User: The target is peptidase M15 from Eubacteriaceae.
Target sequence: MIKIGDRGVEVKKLQNMMVRQGYLKDEEDIDSIFGPKTKKAVTEFQKDYGLKIDGIVGAETSREIMFLKYPNFSSKEFRCKCNGKYCNGFPRQIDEDLIAVLQRIRNKIGMPIVISSGLRCPRHNNLSGGVRDSLHLRGKAADIKAKGISVRDLGKVVVETNTHGGCGISYESFVHLDTGAKRMW
Starting binder: QLSPQEELLAFLRSIPENVDELSIEELEAYKAQMKAHLSKAYQAGKITVEELAAFLDQDERIRKAYKAKQ

The predicted pose of the binder on its target:
């Protein structure tokens, strides 16, 4: 959590992103000090992204800022598919390493990736037939498709790209990947 | 003595040509064993493009036969 009065590297990273996105006007505002200009930039960002407009970079705001680094993905694509029945859609934070791998896959295939399953709350995971220790519960897994590319060919790209994580390639309609232990099934 | 990758290929070649005659239980057993061999081979080292293709070919055959019995 970062707010007015805070200082340091995380404030500098925030300010760099706010300048890049046009919420701060000048590179001179990248001073590592969370002052009134930085608070104003955060509140305008929060307004544009439908977040609580409090000028505080909490869990929800930091998630949306993280996704600015990954132009082909939005946080909403990873929401729990319970559609509000059992959680607000984000029972856990999404692991940035997962999004980074997905962006690399997207760059390789040149076609949009469809996230058929991202975060799962415990109830939705159970109803989906997921195992108790599923990495979907931890924001570390996604089940994906890609338009114009077969599941088989997408699986090959996932295996080539996600070399340090899990690759589930034995499914008919999707490929699973995660940032857990190196394994393939 | 065979490497885990060689064991994987040997197992994939041992799967019957006529998988449509296998029971659901036999198909489930083959799928479990295929996955176990793949996992062991991957833990031991890289999976080549040829090994991955062989696995995916058999996985598709088993899946289609399983689906046809449902």
């Amino acid at each position: 959590m970062i707010k007015i009065g805070d200082r340091g590297v995380e404030v500098k990273k925030l300010q760099n992103m706010m300048v890049r996105q046009g919420y701060l006007k000048d590179e001179e505002d990248i001073d590592s000090i969370f002052g009134p200009k930085t608070k104003k930039a955060v509140t305008e960002f929060q307004k544009d992204y439908g977040l609580k407009i409090d000028g505080i970079v909490g869990a929800e705001t930091s998630r949306e800022i993280m996704f600015l680094k990954y132009p082909n993905f939005s946080s909403k694509e990873f929401r729990c598919k319970c559609n509000g029945k059992y959680c607000n859609g984000f029972p856990r934070q999404i692991d940035e390493d997962l999004i980074a791998v997905l962006q690399r896959i997207r760059n390789k295939i040149g076609m949009p990736i469809v996230i058929s399953s991202g975060l799962r709350c415990p109830r939705h995971n159970n109803l989906s037939g997921g195992v108790r220790d599923s990495l979907h519960l931890r924001g570390k897994a996604a089940d994906i498709k890609a338009k114009g590319i077969s599941v088989r060919d997408l699986g090959k790209v996932v295996v080539e790209t996600n070399t340090h994580g899990g690759c589930g390639i034995s499914y008919e309609s999707f490929v699973h990947l995660d940032t857990g232990a190196k394994r393939m099934w | 003595q065979l490497s885990p990758q060689e064991e994987l290929l040997a197992f994939l070649r041992s799967i019957p040509e006529n998988v449509d005659e296998l029971s659901i239980e036999e198909l489930e057993a083959y799928k479990a064993q295929m996955k176990a061999h793949l996992s062991k081979a991957y833990q031991a080292g890289k999976i080549t493009v040829e090994e991955l293709a062989a696995f995916l070919d058999q996985d598709e055959r088993i899946r289609k036969a399983y689906k046809a019995k449902q």

Model: Every structure and binding effect discussed here is predicted, not measured.

User: The first trial changes binder D to F at position 57. What should that do to target engagement?

Model: Probably much weaker engagement. D57, in the binder's third helix, forms a salt bridge with target R152. With F there, no reliable bound arrangement emerges, plausibly because an uncharged ring cannot replace that pairing. The starting binder remains the reference, the best design so far.

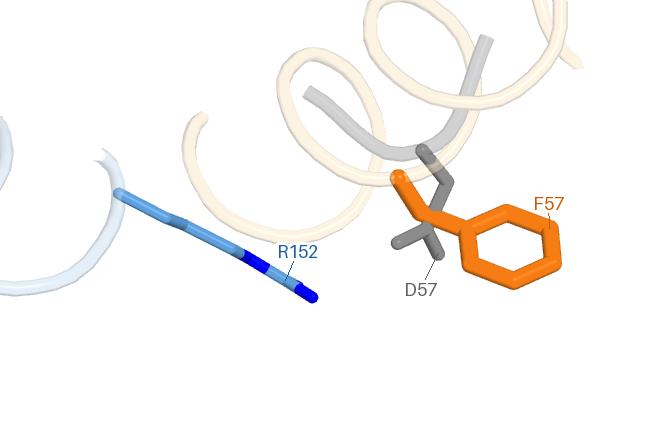
D to F at binder position 57 beside target R152, with the old side chain gray, the new one orange and the target blue. Only one of the repeated predictions is pictured each time, with dashes for its possible hydrogen bonds; some don't hold up in repeat predictions, and the text doesn't count them.

User: Does L to F at position 8 lose or gain affinity relative to the reference?

Model: It gains predicted affinity, and this variant becomes the reference. Neither side chain at this first-helix position keeps a steady hold on the target, so the contacts do not explain the gain.

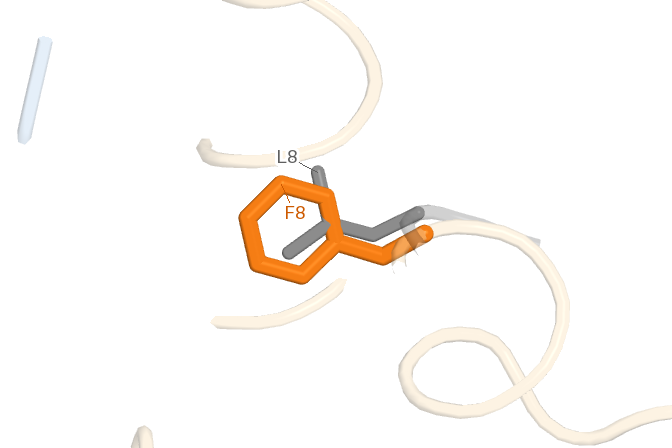
L to F at binder position 8, with no target residue near enough to draw.

User: Does Q to M at position 43 reduce affinity?

Model: Yes, predicted affinity falls, so Q stays. In the second helix, Q43 hydrogen-bonds to the backbone of target K182, which M only grazes. The loss of the polar amide is the likely cost.

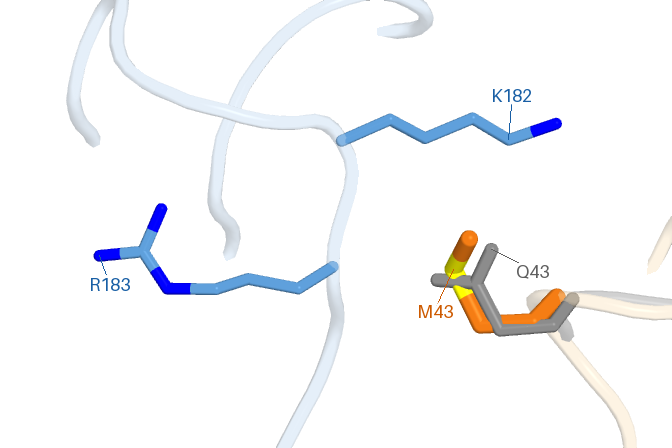
Q to M at binder position 43, with target K182 and R183.

User: Predict the consequence of L to F at position 38.

Model: Probably far weaker engagement, so L is retained. From the second helix, L38 packs against target M184 and W185, whereas the F variant has no dependable placement on the target. The larger, rigid ring may not fit this nonpolar patch.

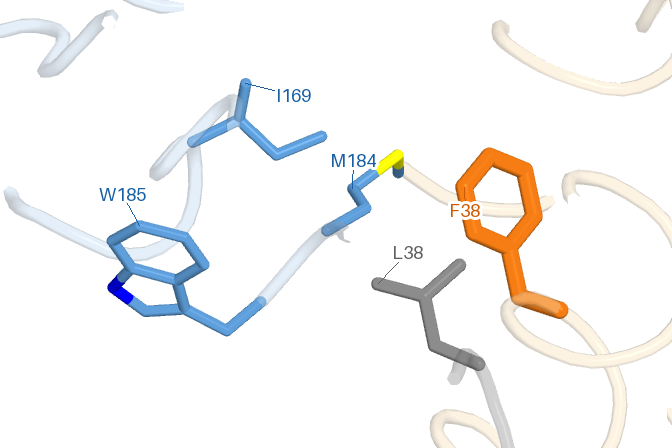
L to F at binder position 38, with target I169, M184 and W185.

User: Is K to R at position 31 a loss or a gain?

Model: Neither, by prediction, and the reference keeps K. In the reference model, this second-helix residue only brushes target S170. R hydrogen-bonds to the S170 backbone, but that brings no evident advantage.

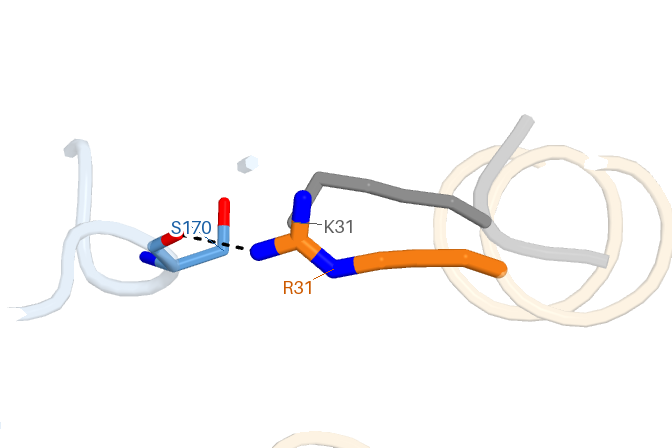
K to R at binder position 31, with target S170.

User: Does D to H at position 59 lower affinity?

Model: Yes, it is expected to, so D remains. Both side chains rest against target S170 from the third helix. The change in charge or shape might matter, but the contacts leave the cause open.

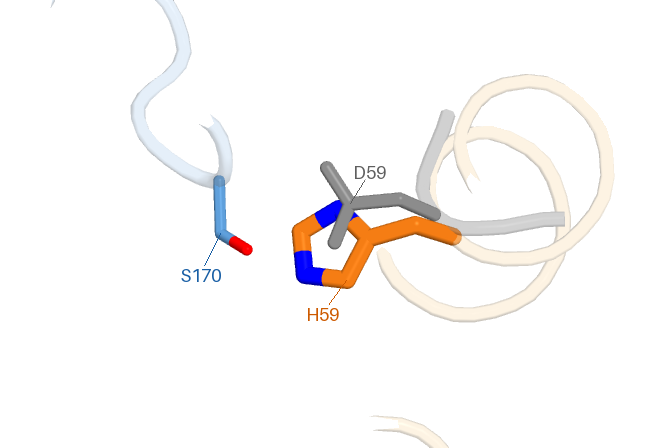
D to H at binder position 59, with target S170.

User: What follows from A to D at position 53?

Model: Probably stronger engagement, making this the new reference. A53, in the third helix, hardly reaches target R152. D forms salt bridges with both R152 and target K156, plus a backbone hydrogen bond with R152. Its negative charge appears to complement this positive patch.

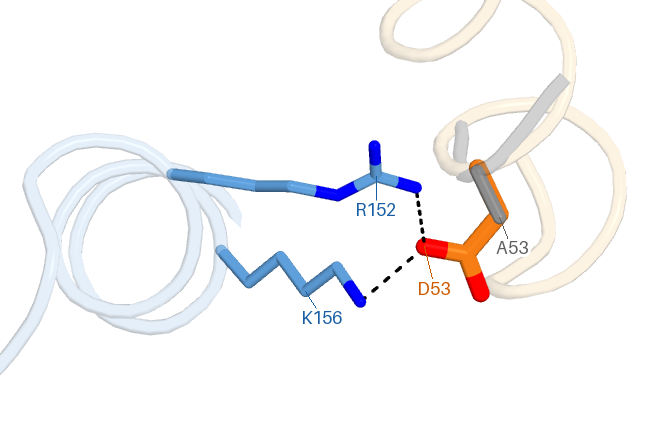
A to D at binder position 53, with target R152 and K156.

User: Does the variant with K to I at position 35 lose or gain affinity?

Model: It gains in the predictions, and the substitution is carried forward. K35, in the second helix, makes only glancing contact with target S170, while I packs against target W185. A branched hydrocarbon probably suits that aromatic surface better than a flexible, charged chain.

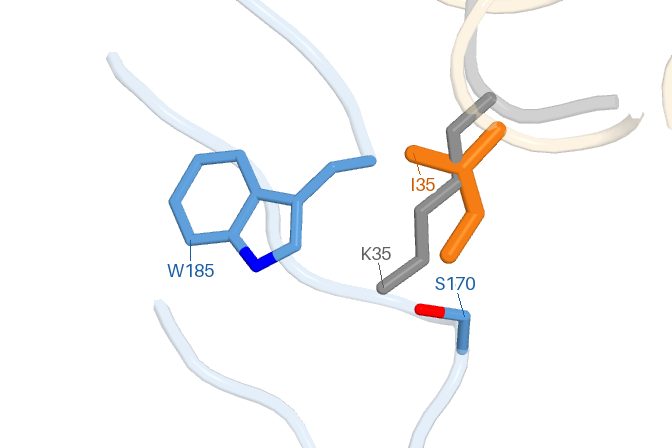
K to I at binder position 35, with target S170 and W185.

User: Does R to N at position 63 weaken binding?

Model: Yes, the predicted drop is large, and R stays. R63 extends from the third helix to lie against target E172, while N merely skims target S170. Binder K31 also loses a hydrogen bond to the S170 backbone, although binder L52 gains contact with target I169. The length and positive charge of R may both help beside acidic E172.

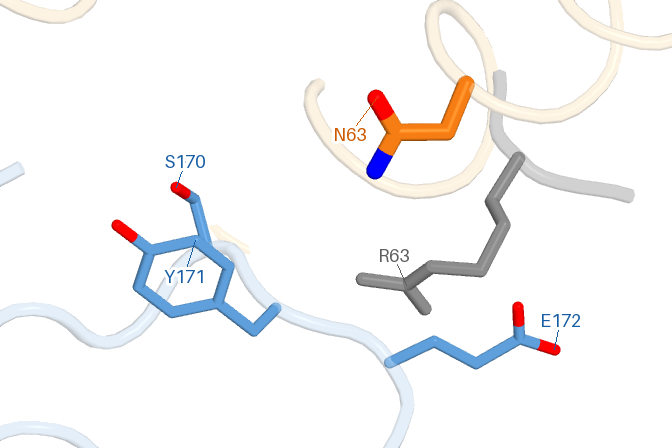
R to N at binder position 63, with target S170, Y171 and E172.

User: What should G to V at position 45 do to engagement?

Model: Probably weaken it greatly, so G is kept. Neither residue in this binder loop contacts the target steadily, and a new contact between binder L52 and target I169 does not explain the loss. The turn may need a backbone shape that G adopts easily and V resists.

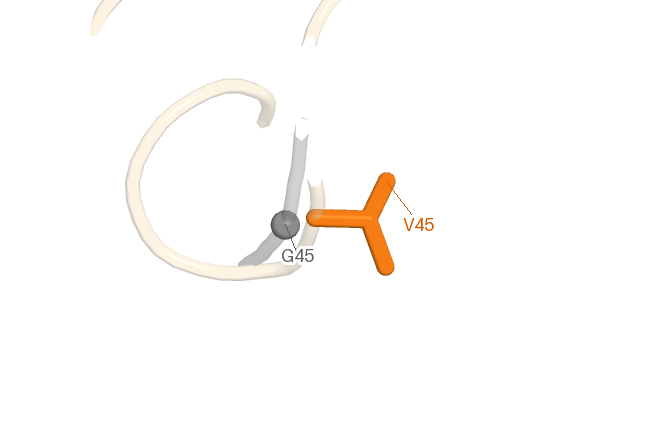
G to V at binder position 45, with no target residue close enough to show.

User: Does Y to R at position 42 gain or lose against the reference?

Model: It loses heavily in computed affinity, so Y remains. Y42, in the second helix, packs against target K182, R183 and M184. R still lies against K182 and M184 and hydrogen-bonds to the backbones of target N162, G165 and R183, while binder K31 loses its bond to target S170. The new bonds apparently cannot replace the ring, and positive charge may sit poorly near K182 and R183.

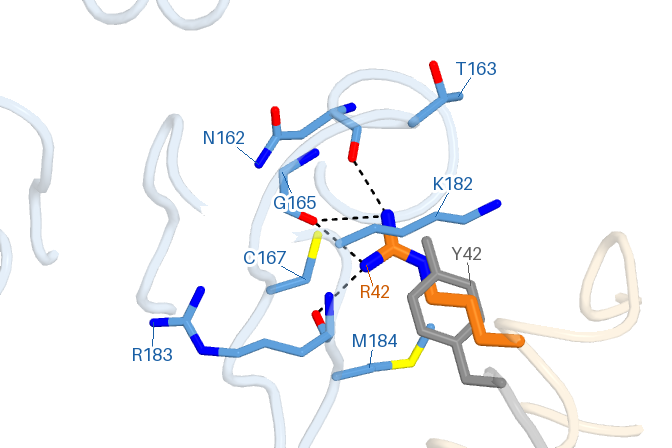
Y to R at binder position 42, with target residues including N162, G165, K182, R183 and M184.

User: Does D to E at position 53 reduce affinity?

Model: No, predicted affinity stays about level, and the reference keeps D. Both acids form salt bridges with target R152 and K156. Given the earlier gain over A, charge seems to matter more here than exact length.

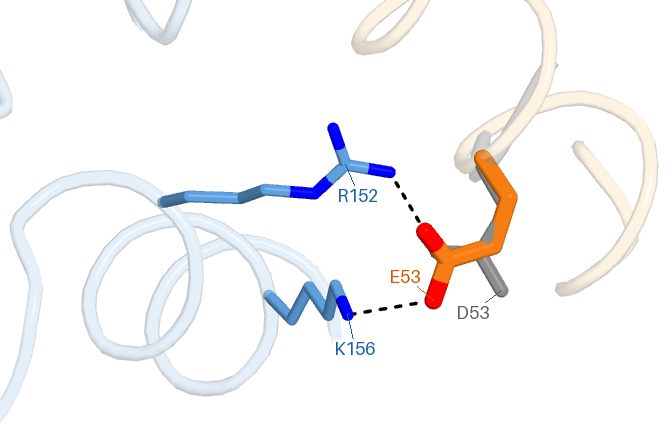
D to E at binder position 53, with target R152 and K156.

User: Predict the effect of L to K at position 56.

Model: Probably much weaker engagement, so it is not adopted. L56, in the third helix, packs against target R152 and K156, and with K the binder's placement becomes uncertain. The substitution likely trades nonpolar packing for repulsion from those two positive residues.

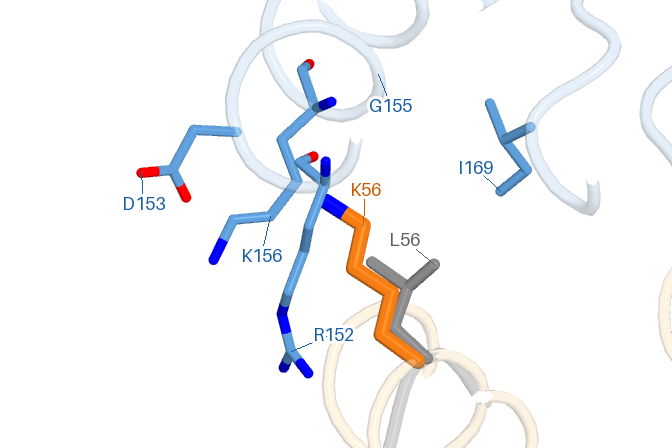
L to K at binder position 56, laid onto the earlier design's pose, with target residues including R152, K156 and I169.

User: Is L to F at position 56 a loss or a gain?

Model: A predicted gain, and it joins the reference. F keeps the packing against target R152 and K156 and also reaches target I169. Binder L38 gains contact with I169 too, while binder F55 loses it. A broad, uncharged ring plausibly covers this surface more fully than L, without the repulsion suspected for K.

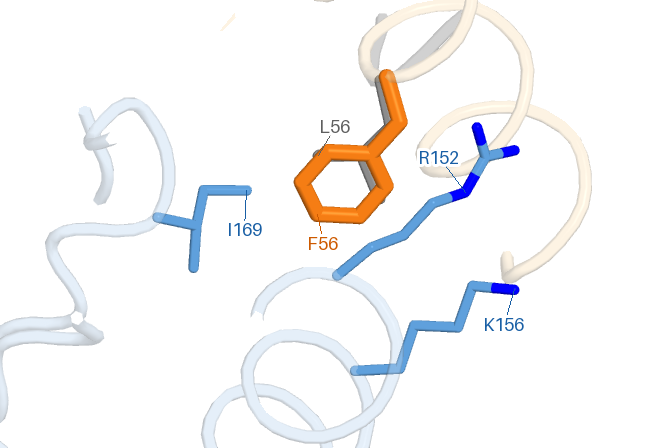
L to F at binder position 56, with target R152, K156 and I169.

User: Does F to Q at position 55 lower affinity?

Model: Yes, sharply according to the prediction, so F stays. F55 sits against target S170 from the third helix, and Q makes only faint contact there. The ring may supply packing, possibly within the binder as well, that a polar chain cannot.

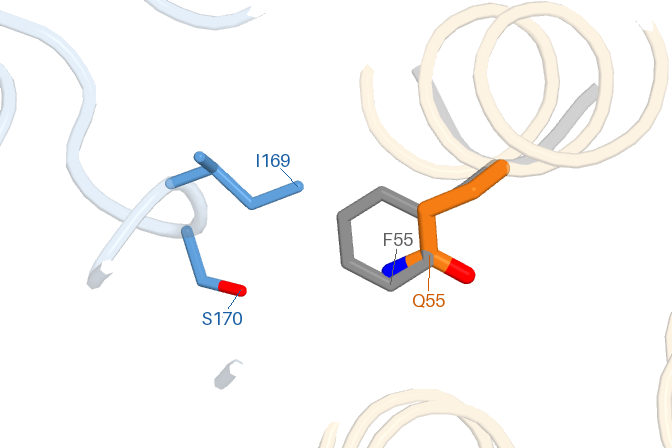
F to Q at binder position 55, with target I169 and S170.

User: What is the consequence of K to N at position 67?

Model: Probably little change in engagement, and K is retained. Near the end of the third helix, K67 forms a salt bridge with target E172, which N scarcely reaches. Meanwhile, binder F55 regains contact with target I169. The bridge may be dispensable, or that packing may offset its loss.

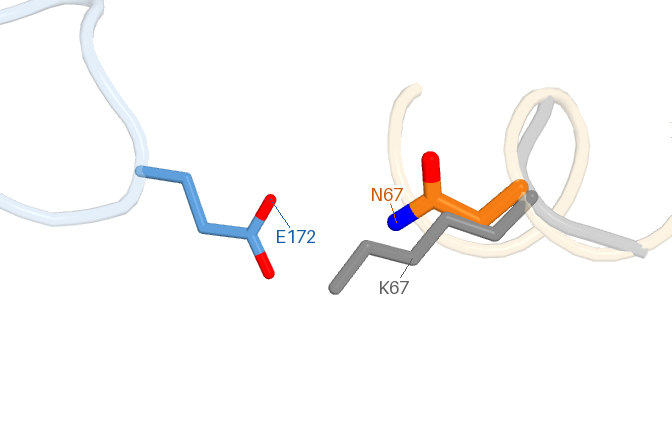
K to N at binder position 67, with target E172.

User: Which design comes out best overall?

Model: The one combining L to F at position 8, K to I at position 35, A to D at position 53 and L to F at position 56. It is predicted to bind far better than the starting binder, with a confidently modelled interface.

Its sequence is: QLSPQEEFLAFLRSIPENVDELSIEELEAYKAQMIAHLSKAYQAGKITVEELDAFFDQDERIRKAYKAKQ

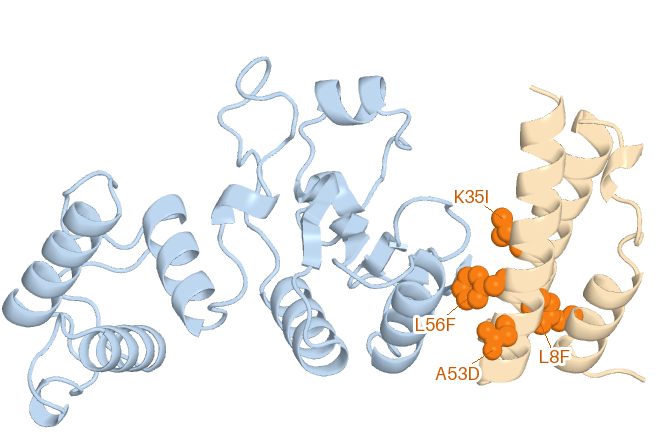
The final complex, with the target pale blue, the binder pale orange and side chains that differ from the start as orange spheres.

User: What does this target want from a binder?

Model: The predictions favor an interface carried by the binder's second and third helices. From the second, nonpolar I35 and L38 cover target W185, with L38 also meeting I169 and M184. Aromatic Y42 lies along target K182 to M184, and polar Q43 bonds to the K182 backbone.

From the third, they favor acids facing the target's positive patch: D or E at position 53 for R152 and K156, and D57 for R152. Binder E60 also pairs with R152, though no trial tests it. Aromatic F56 spans target R152, K156 and I169, F55 and D59 are preferred near target S170, and long, positive R63 suits target E172. Positions 31 and 67 tolerate the substitutions tried. Away from the interface, F8 and G45 are favored.

The predictions argue against positive charge at binder positions 42 and 56, a bulky ring at 38, V in the loop at 45, H at 59, and giving up the polar group at 43, the ring at 55, the acid at 57 or the long basic chain at 63.